# Side-chain changes in a minibinder against a bacterial nucleotidyltransferase

The target was a bacterial nucleotidyltransferase.

Target sequence: MLYLTPLERALNRLKEGWTRYLAHPDDEQLRDGLIQRFEFTYELSHKTLKRFLEANSASPEEYDRMGFPDMIRSANEAGLLKSAWPQWSVFRKMRNLTSHTYNEATAKQVVATIPDFTAEAEFLLATLKERIA

Starting binder: MTPEEREEARRELLDFFDWFFGDGEDDTPEDDRFFRRFFRFFFGPEAARLYPAVRREWRRRNQ

Predicted structure:
Amino acid sequence: MLYLTPLERALNRLKEGWTRYLAHPDDEQLRDGLIQRFEFTYELSHKTLKRFLEANSASPEEYDRMGFPDMIRSANEAGLLKSAWPQWSVFRKMRNLTSHTYNEATAKQVVATIPDFTAEAEFLLATLKERIA
Amino acid sequence: MTPEEREEARRELLDFFDWFFGDGEDDTPEDDRFFRRFFRFFFGPEAARLYPAVRREWRRRNQ
């Protein structure tokens, strides 16, 4: 079963967090909450994309073993993603940094990526909704 | 939380776990802490309280 509701909720919360952060950029609690929403939305984007590709493949088991770069290339070729692997490698790097976001410089790097990631997640969600409808 | 509400939350968690964890990805204590916060954020504090027991039940079913 394909679940789009968690991704949609996460994306809405990410956009809310961005708006609140811009109003209060020195508020560390808002910033940390925003980064956490990026983490959640990233994980849901990844899982939702993977489940869609599995559900629409003659060989679903292939996606259980497929590396993240190959999955992104396949999804981009299928028209599911706005950007290709180079941009998604940045998103993955930023997601990896959030596992240890106790550093001000690291937090700023992740926050700077969020507008681009939000646009990608919006494109993915909208495209998946069209393909499932 | 009523017994009926708890049972519904348990079923929702198990269904989500089947979808999210069904590809057999490894779990660590760090993952459990992350996903407990995740479920608190999306399903509320009662779901977060249920997460440890339901996650263990799910793991037993899927060994």

Every structure and binding outcome here was predicted from a model of the interface, and none was measured.

## 1. Positions 20 and 34

The first step changed F to D at binder positions 20 and 34. F20, in helix 1, had rested against target L44 and K47, while F34, in helix 2, had covered target E39, F40 and E43. Upon these changes, the complex was predicted to form less readily, and the starting design remained the current lead.

The variant could not be placed reliably on the target. Replacing rings with short, charged groups probably cost nonpolar contact, although the two effects could not be separated.

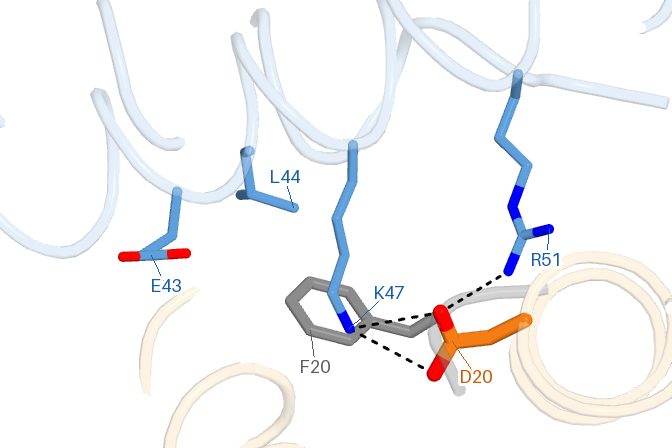
F to D at position 20, with the old side chain in gray, the new one in orange, and target E43, L44, K47 and R51 in blue. Throughout, dashed lines are the polar contacts of just the one model drawn; the discussion ignores those that don't recur across predictions.

## 2. Positions 19 and 22

Next came W to K at position 19 and G to E at position 22. W19 had hydrogen-bonded to the backbone of target M1 and lain against Y3, L44, K47, T48 and R51. Binder G22, in the loop, had only grazed target R51. With both changes in the binder, predicted affinity held, and neither was kept.

K19 touched only target Y3, and E22 approached the like charge of target E54. A new salt bridge from binder D31 to target K47 may have offset the losses.

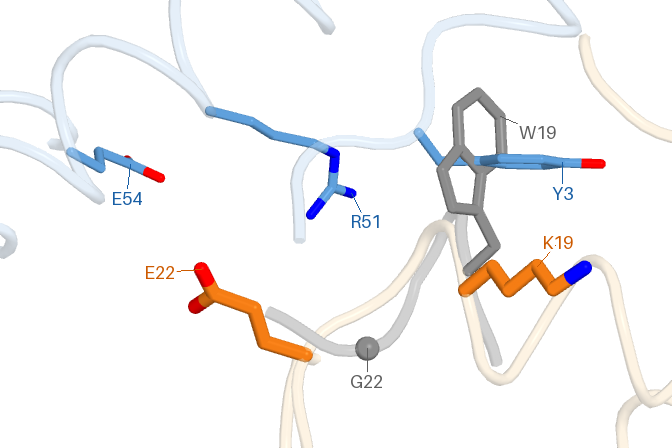
W to K at position 19 and G to E at position 22 near target Y3, R51 and E54, with the old binder laid onto the new pose.

## 3. Position 20

This step changed F to M at position 20, where the ring had met target L44 and K47 and the backbone had hydrogen-bonded to K47 and R51. The substitution reduced predicted affinity and was dropped.

No dependable binding arrangement emerged, so contacts could not explain why methionine fared worse in this background.

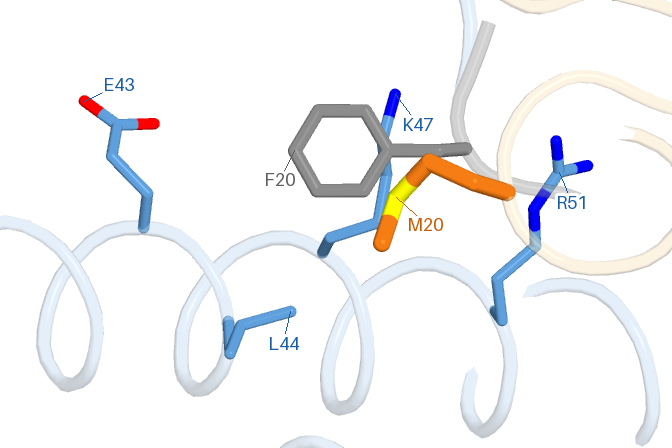
F to M at position 20 beside target E43, L44, K47 and R51.

## 4. Position 21

The change was F to D at position 21, a helix 1 residue that had scarcely reached target R51. The predicted consequence was weakened binding, so F21 stayed.

The variant's placement was uncertain. Since the ring had made so little target contact, it may have been supporting the binder's own fold.

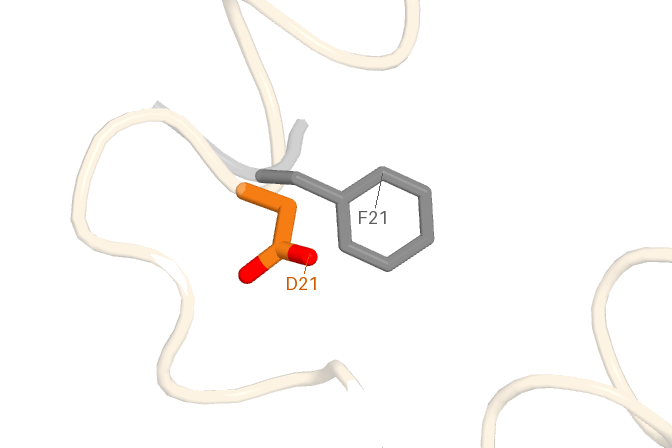
F to D at position 21, with the variant laid onto the earlier pose and no target residue close enough to draw.

## 5. Positions 15 and 19

This step combined D to R at position 15 with W to L at position 19. D15 had lacked any lasting target contact, whereas W19 had spanned the target's N-terminus and the helix carrying T48. Upon these changes, the modelled complex formed more readily, and the variant became the current lead.

R15 lay against target Y3, and L19 fitted among target P6, T48 and R51. Binder E12 also gained a hydrogen bond to target Y3, and binder D26 a salt bridge to target K47. Compact leucine may have suited the site better than tryptophan, but this step isolated neither change.

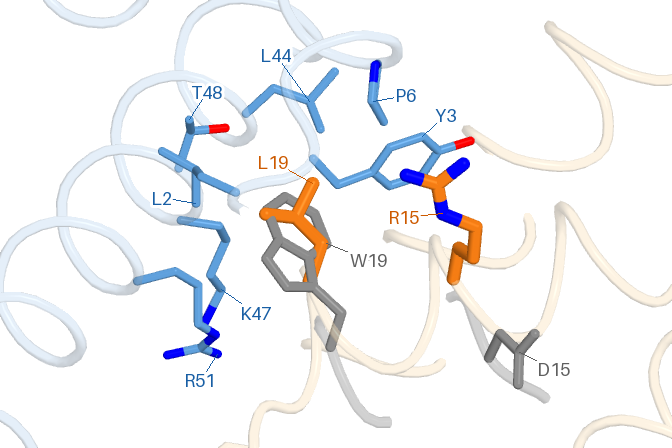
W to L at position 19 and D to R at position 15 among target Y3, P6, T48 and R51.

## 6. Position 25

In the loop, E became K at position 25. E25 had touched target D64 despite their shared negative charge. With lysine in the binder, predicted affinity fell sharply, and E25 was retained.

The model gave no trustworthy placement. Lysine might have complemented target D64, but target K47, K50 and R51 plausibly made the wider surface unwelcoming to positive charge.

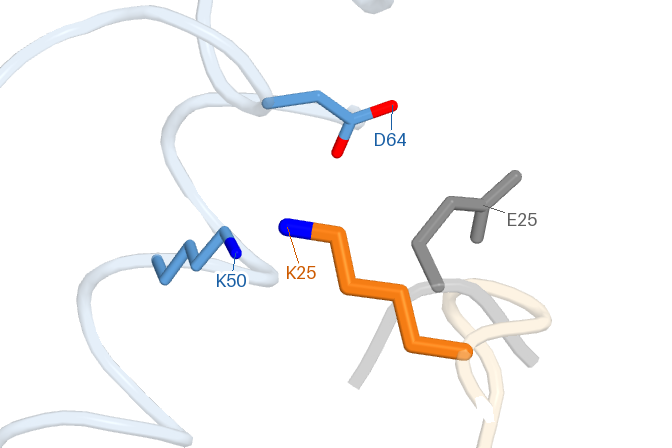
E to K at position 25 near target K50 and D64.

## 7. Position 16

The next change was F to I at position 16, in helix 1, where the ring had touched target Y3 and P6. The substitution was about neutral for predicted affinity and was not carried forward.

I16 still met target P6, and binder E25 formed a salt bridge to target K47 as binder D26 lost its own. A smaller hydrophobic group apparently sufficed here.

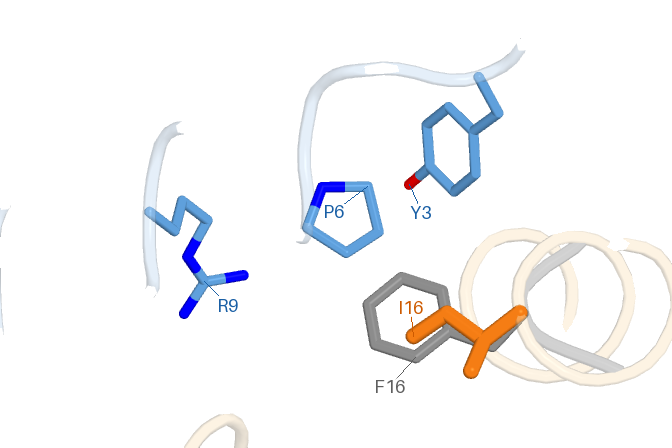
F to I at position 16 beside target Y3, P6 and R9.

## 8. Position 20

F to M at position 20 was tried again, now alongside binder R15 and L19. F20 had still leaned on target L44 and K47. The predicted consequence was strengthened binding, and this variant became the current lead.

M20 kept those contacts and reached target E43. The same change had been unfavorable in step 3, so its value depended on the surrounding sequence. Perhaps the flexible chain settled better beside leucine than beside tryptophan.

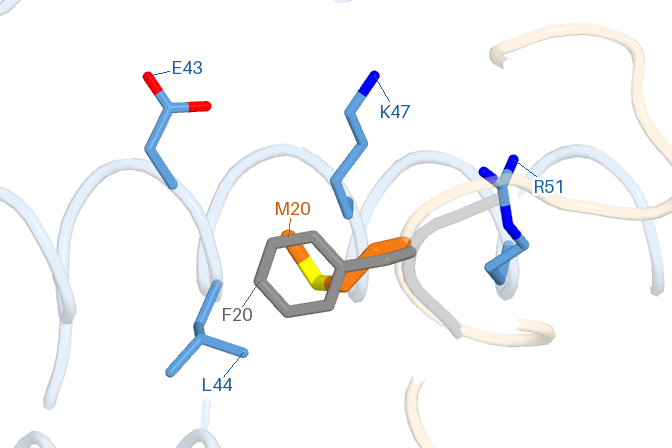
F to M at position 20 with target E43, L44, K47 and R51.

## 9. Positions 12 and 37

This step changed E to W at position 12 and R to L at position 37. Binder E12 had hydrogen-bonded to target Y3, and binder R37 to target Q36. Upon these changes, the complex was predicted to form far less readily, and both were discarded.

No reliable complex was available to inspect. Lost polar contacts or the bulk of tryptophan could have contributed, but neither change could be blamed alone.

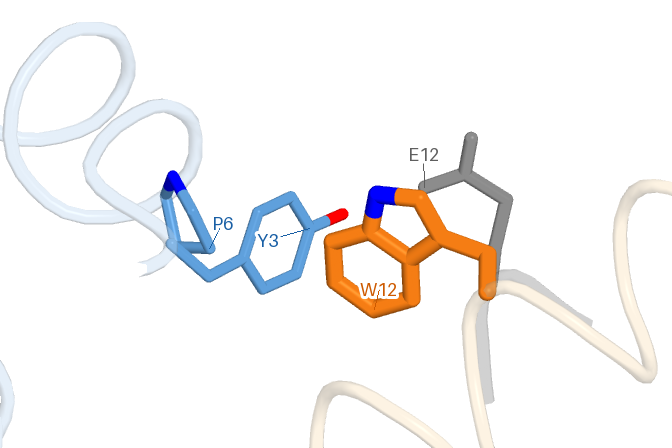
E to W at position 12 near target Y3 and P6, with the variant laid onto the earlier pose.

## 10. Positions 41 and 42

Helix 2 received F to V at position 41 and F to L at position 42. F41 had contacted target R13, R37 and F40, and F42 had contacted target R9, A10 and R13. With this pair in the binder, predicted affinity held, leaving the current lead in place.

V41 touched only target F40, while L42 met target P6, R9 and A10. Binder F43 gained contact with target T5 and P6, possibly compensating for the smaller side chains.

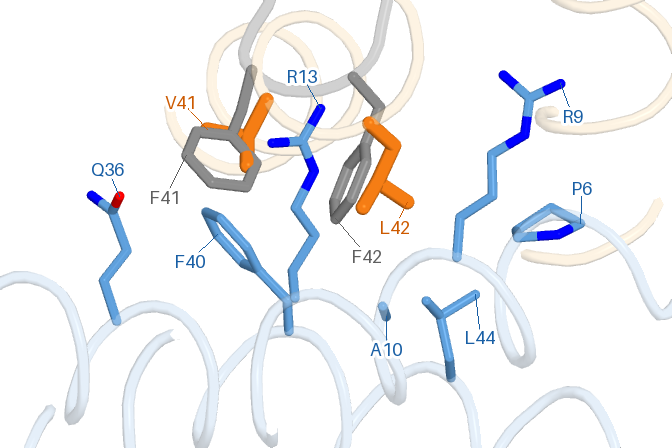
F to V at position 41 and F to L at position 42 near target P6, R9, A10, R13 and F40.

## 11. Position 34

Here F became K at position 34, removing the ring that had covered target E39, F40 and E43. The substitution reduced predicted affinity, so F34 stayed.

K34 formed a salt bridge with target E43 but also approached the positive target R95. Together with the aspartate in step 1, this suggested that the site preferred nonpolar packing to either charge.

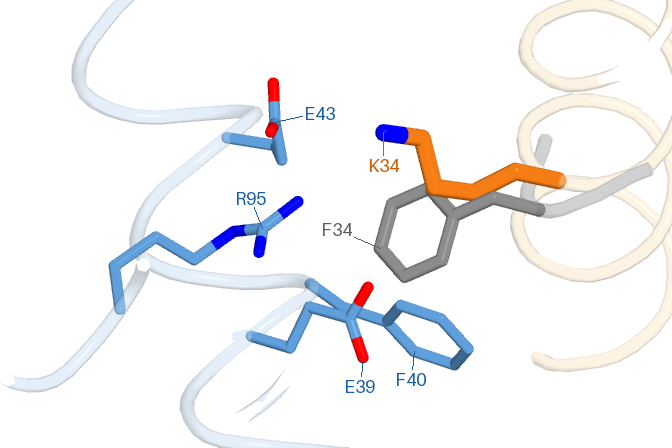
F to K at position 34 among target E39, F40, E43 and R95.

## 12. Position 38

The change was F to I at position 38, in helix 2, where the ring had rested on target P6, F40 and L44. The predicted consequence was strengthened binding, and I38 entered the current lead.

I38 sat against target F40, E43 and L44, while binder E25 gained salt bridges to target K47 and K50. The smaller, branched side chain may have let the binder settle better along this target helix.

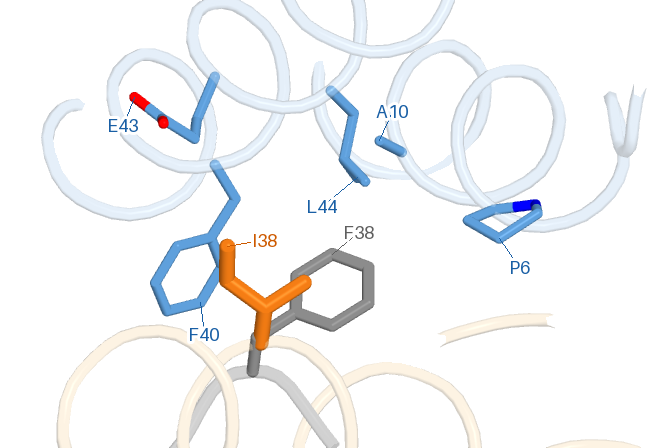
F to I at position 38 beside target P6, F40, E43 and L44.

## 13. Position 37

This step changed R to K at binder position 37, which by then lay against target F40. Upon the change, the modelled complex formed about as readily, and arginine was retained.

K37 made the same contact, presumably because both residues offer a long hydrocarbon stem beneath a positive tip.

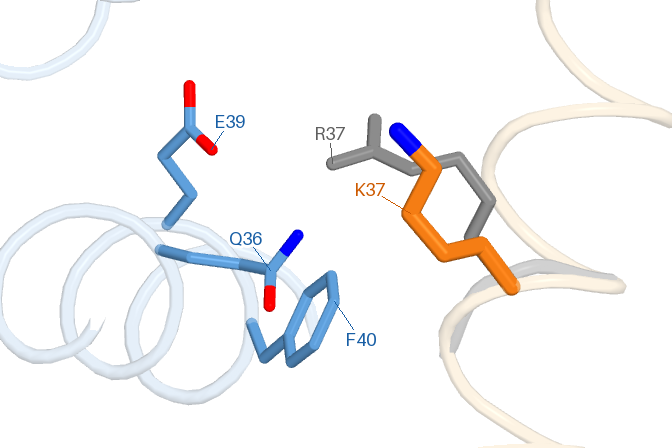
R to K at position 37 near target Q36, E39 and F40.

## 14. Positions 12 and 42

E to I at position 12 accompanied F to L at position 42. E12 had hydrogen-bonded to target Y3, and F42 had touched target R9, A10, R13 and F40. With both changes in the binder, predicted affinity rose, giving a new current lead.

I12 only brushed target Y3. L42 nestled against target P6, R9 and A10 and kept the backbone hydrogen bond to R9, while binder D26 gained a salt bridge to target K50. Leucine may have fitted this patch well, but it had also been part of a neutral pair in step 10 and could not take sole credit.

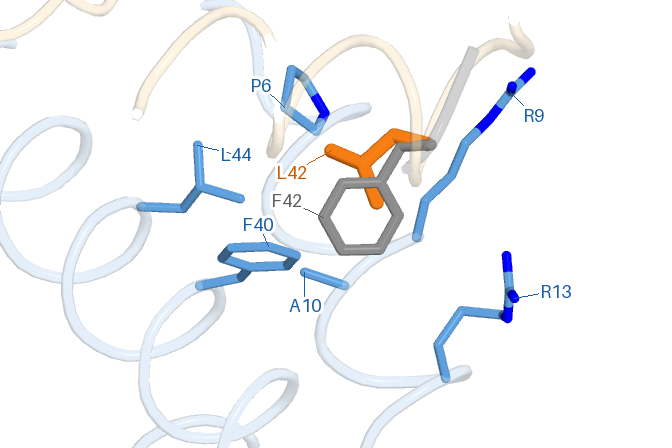
F to L at position 42 among target P6, R9, A10, R13 and F40.

## 15. Position 19

L to W at position 19 restored the starting residue. L19 had been seated against target P6, K47 and T48. The substitution greatly reduced predicted affinity and was rejected.

W19 touched target L2, Y3, T48 and R51 and hydrogen-bonded to the Y3 backbone, but binder D26 lost its salt bridges to target K50 and R51. The large ring probably made its own contacts at the expense of the neighboring loop's fit.

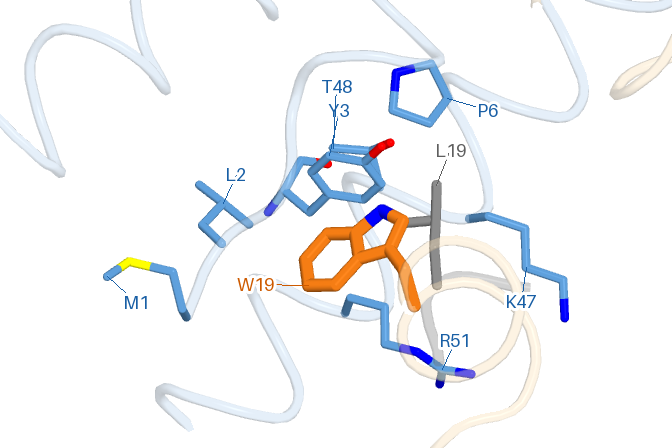
L to W at position 19 among target L2, Y3, P6, K47, T48 and R51.

## 16. Positions 38 and 41

This step paired I to M at position 38 with F to V at position 41. I38 had met target F40, E43 and L44, and F41 had met target R13, R37 and F40. The predicted consequence was preserved binding, and the current lead stood.

Both new side chains still touched target F40, and M38 also retained target L44. Keeping this hydrophobic patch covered may have mattered more than exact shape.

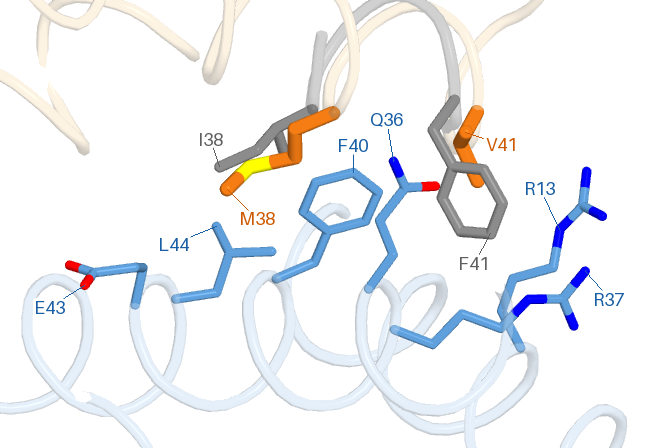
I to M at position 38 and F to V at position 41 near target R13, R37, F40, E43 and L44.

## 17. Positions 19 and 35

The changes were L to F at position 19 and F to W at position 35. L19 had contacted target P6, K47 and T48, and F35 had contacted target E43. Upon these changes, the modelled complex formed far less readily, and neither was kept.

Both new rings reached target L44 and K47, while binder M20 lost target L44 and binder I38 lost target E43. Crowding was a plausible cause, consistent with step 15, though either ring could have contributed.

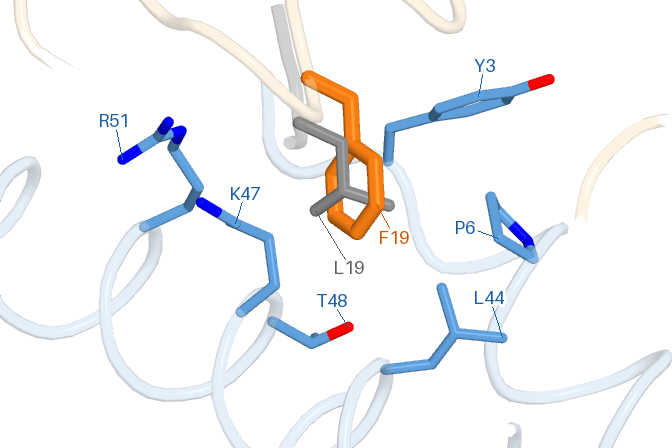
L to F at position 19 among target Y3, P6, L44, K47, T48 and R51.

## 18. Position 43

Here F became Y at position 43, where the ring had lain across target T5, P6 and R9. With tyrosine in the binder, predicted affinity held, and F43 stayed.

Y43 kept target R9 and hydrogen-bonded to target Y3, but left T5 and P6. The added polar contact seemed to balance the lost packing.

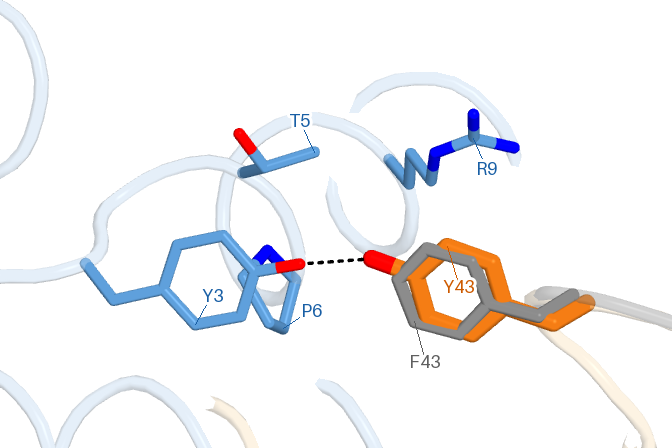
F to Y at position 43 beside target Y3, T5, P6 and R9.

## 19. Positions 22 and 25

The loop received G to M at position 22 and E to M at position 25. G22 had skimmed target R51, while E25 had formed a salt bridge with it and sat near target E54 and D64. The substitutions reduced predicted affinity and were dropped.

M22 leaned on target R51, M25 found no lasting partner, and binder D26 lost its salt bridges to target K50 and R51. Losing the negative charge, glycine's flexibility or both may have displaced the loop.

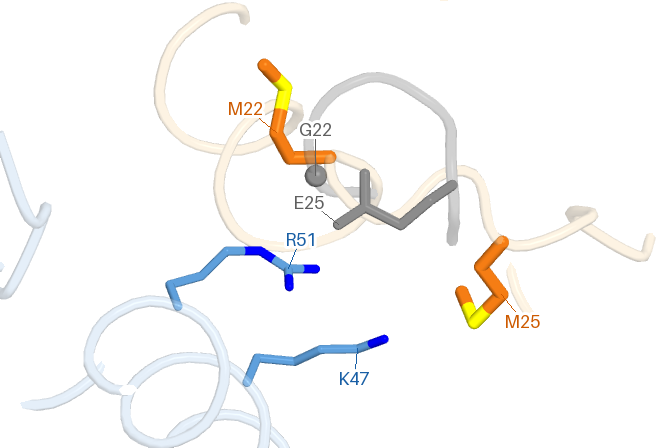
G to M at position 22 and E to M at position 25 near target K47 and R51, with the old binder laid onto the new pose.

## The final design and what the predictions favored

The best design came from step 14 and was predicted to bind far better than the start. It carried E to I at position 12, D to R at 15, W to L at 19, F to M at 20, F to I at 38 and F to L at 42.

Final binder: MTPEEREEARRILLRFFDLMFGDGEDDTPEDDRFFRRIFRFLFGPEAARLYPAVRREWRRRNQ

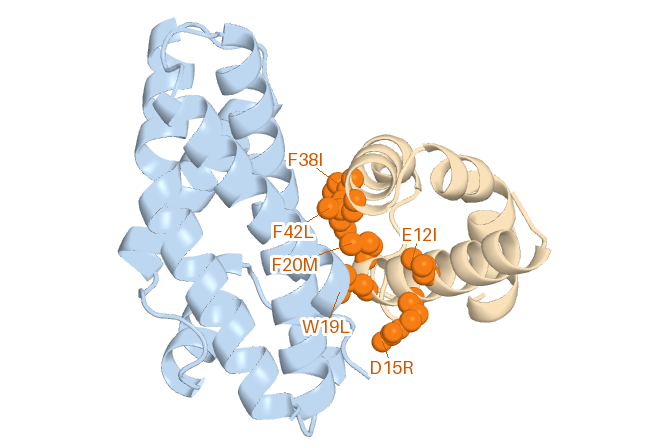
The whole final complex, with the target in pale blue, the binder in pale orange and the side chains that differ from the start as orange spheres.

In helix 1, the predictions favored medium-sized hydrophobic residues: leucine at 19 against target P6, K47 and T48, and methionine at 20 against target L44 and K47. Methionine helped only once binder R15 and L19 were present.

In helix 2, they favored nonpolar cover around target F40, with phenylalanine at 34, isoleucine over phenylalanine at 38, and a hydrophobic residue at 41. Binder L42 and F43 covered the patch around target P6 and R9. Conservative changes were tolerated at binder positions 16, 37 and 43.

Between the helices, they favored an acidic loop, with binder E25 and D26 facing target K50 and R51. The features to avoid were aromatic bulk at binder position 19, lysine at 25, aspartate in place of the ring at 21, and charge at 34 and possibly 20.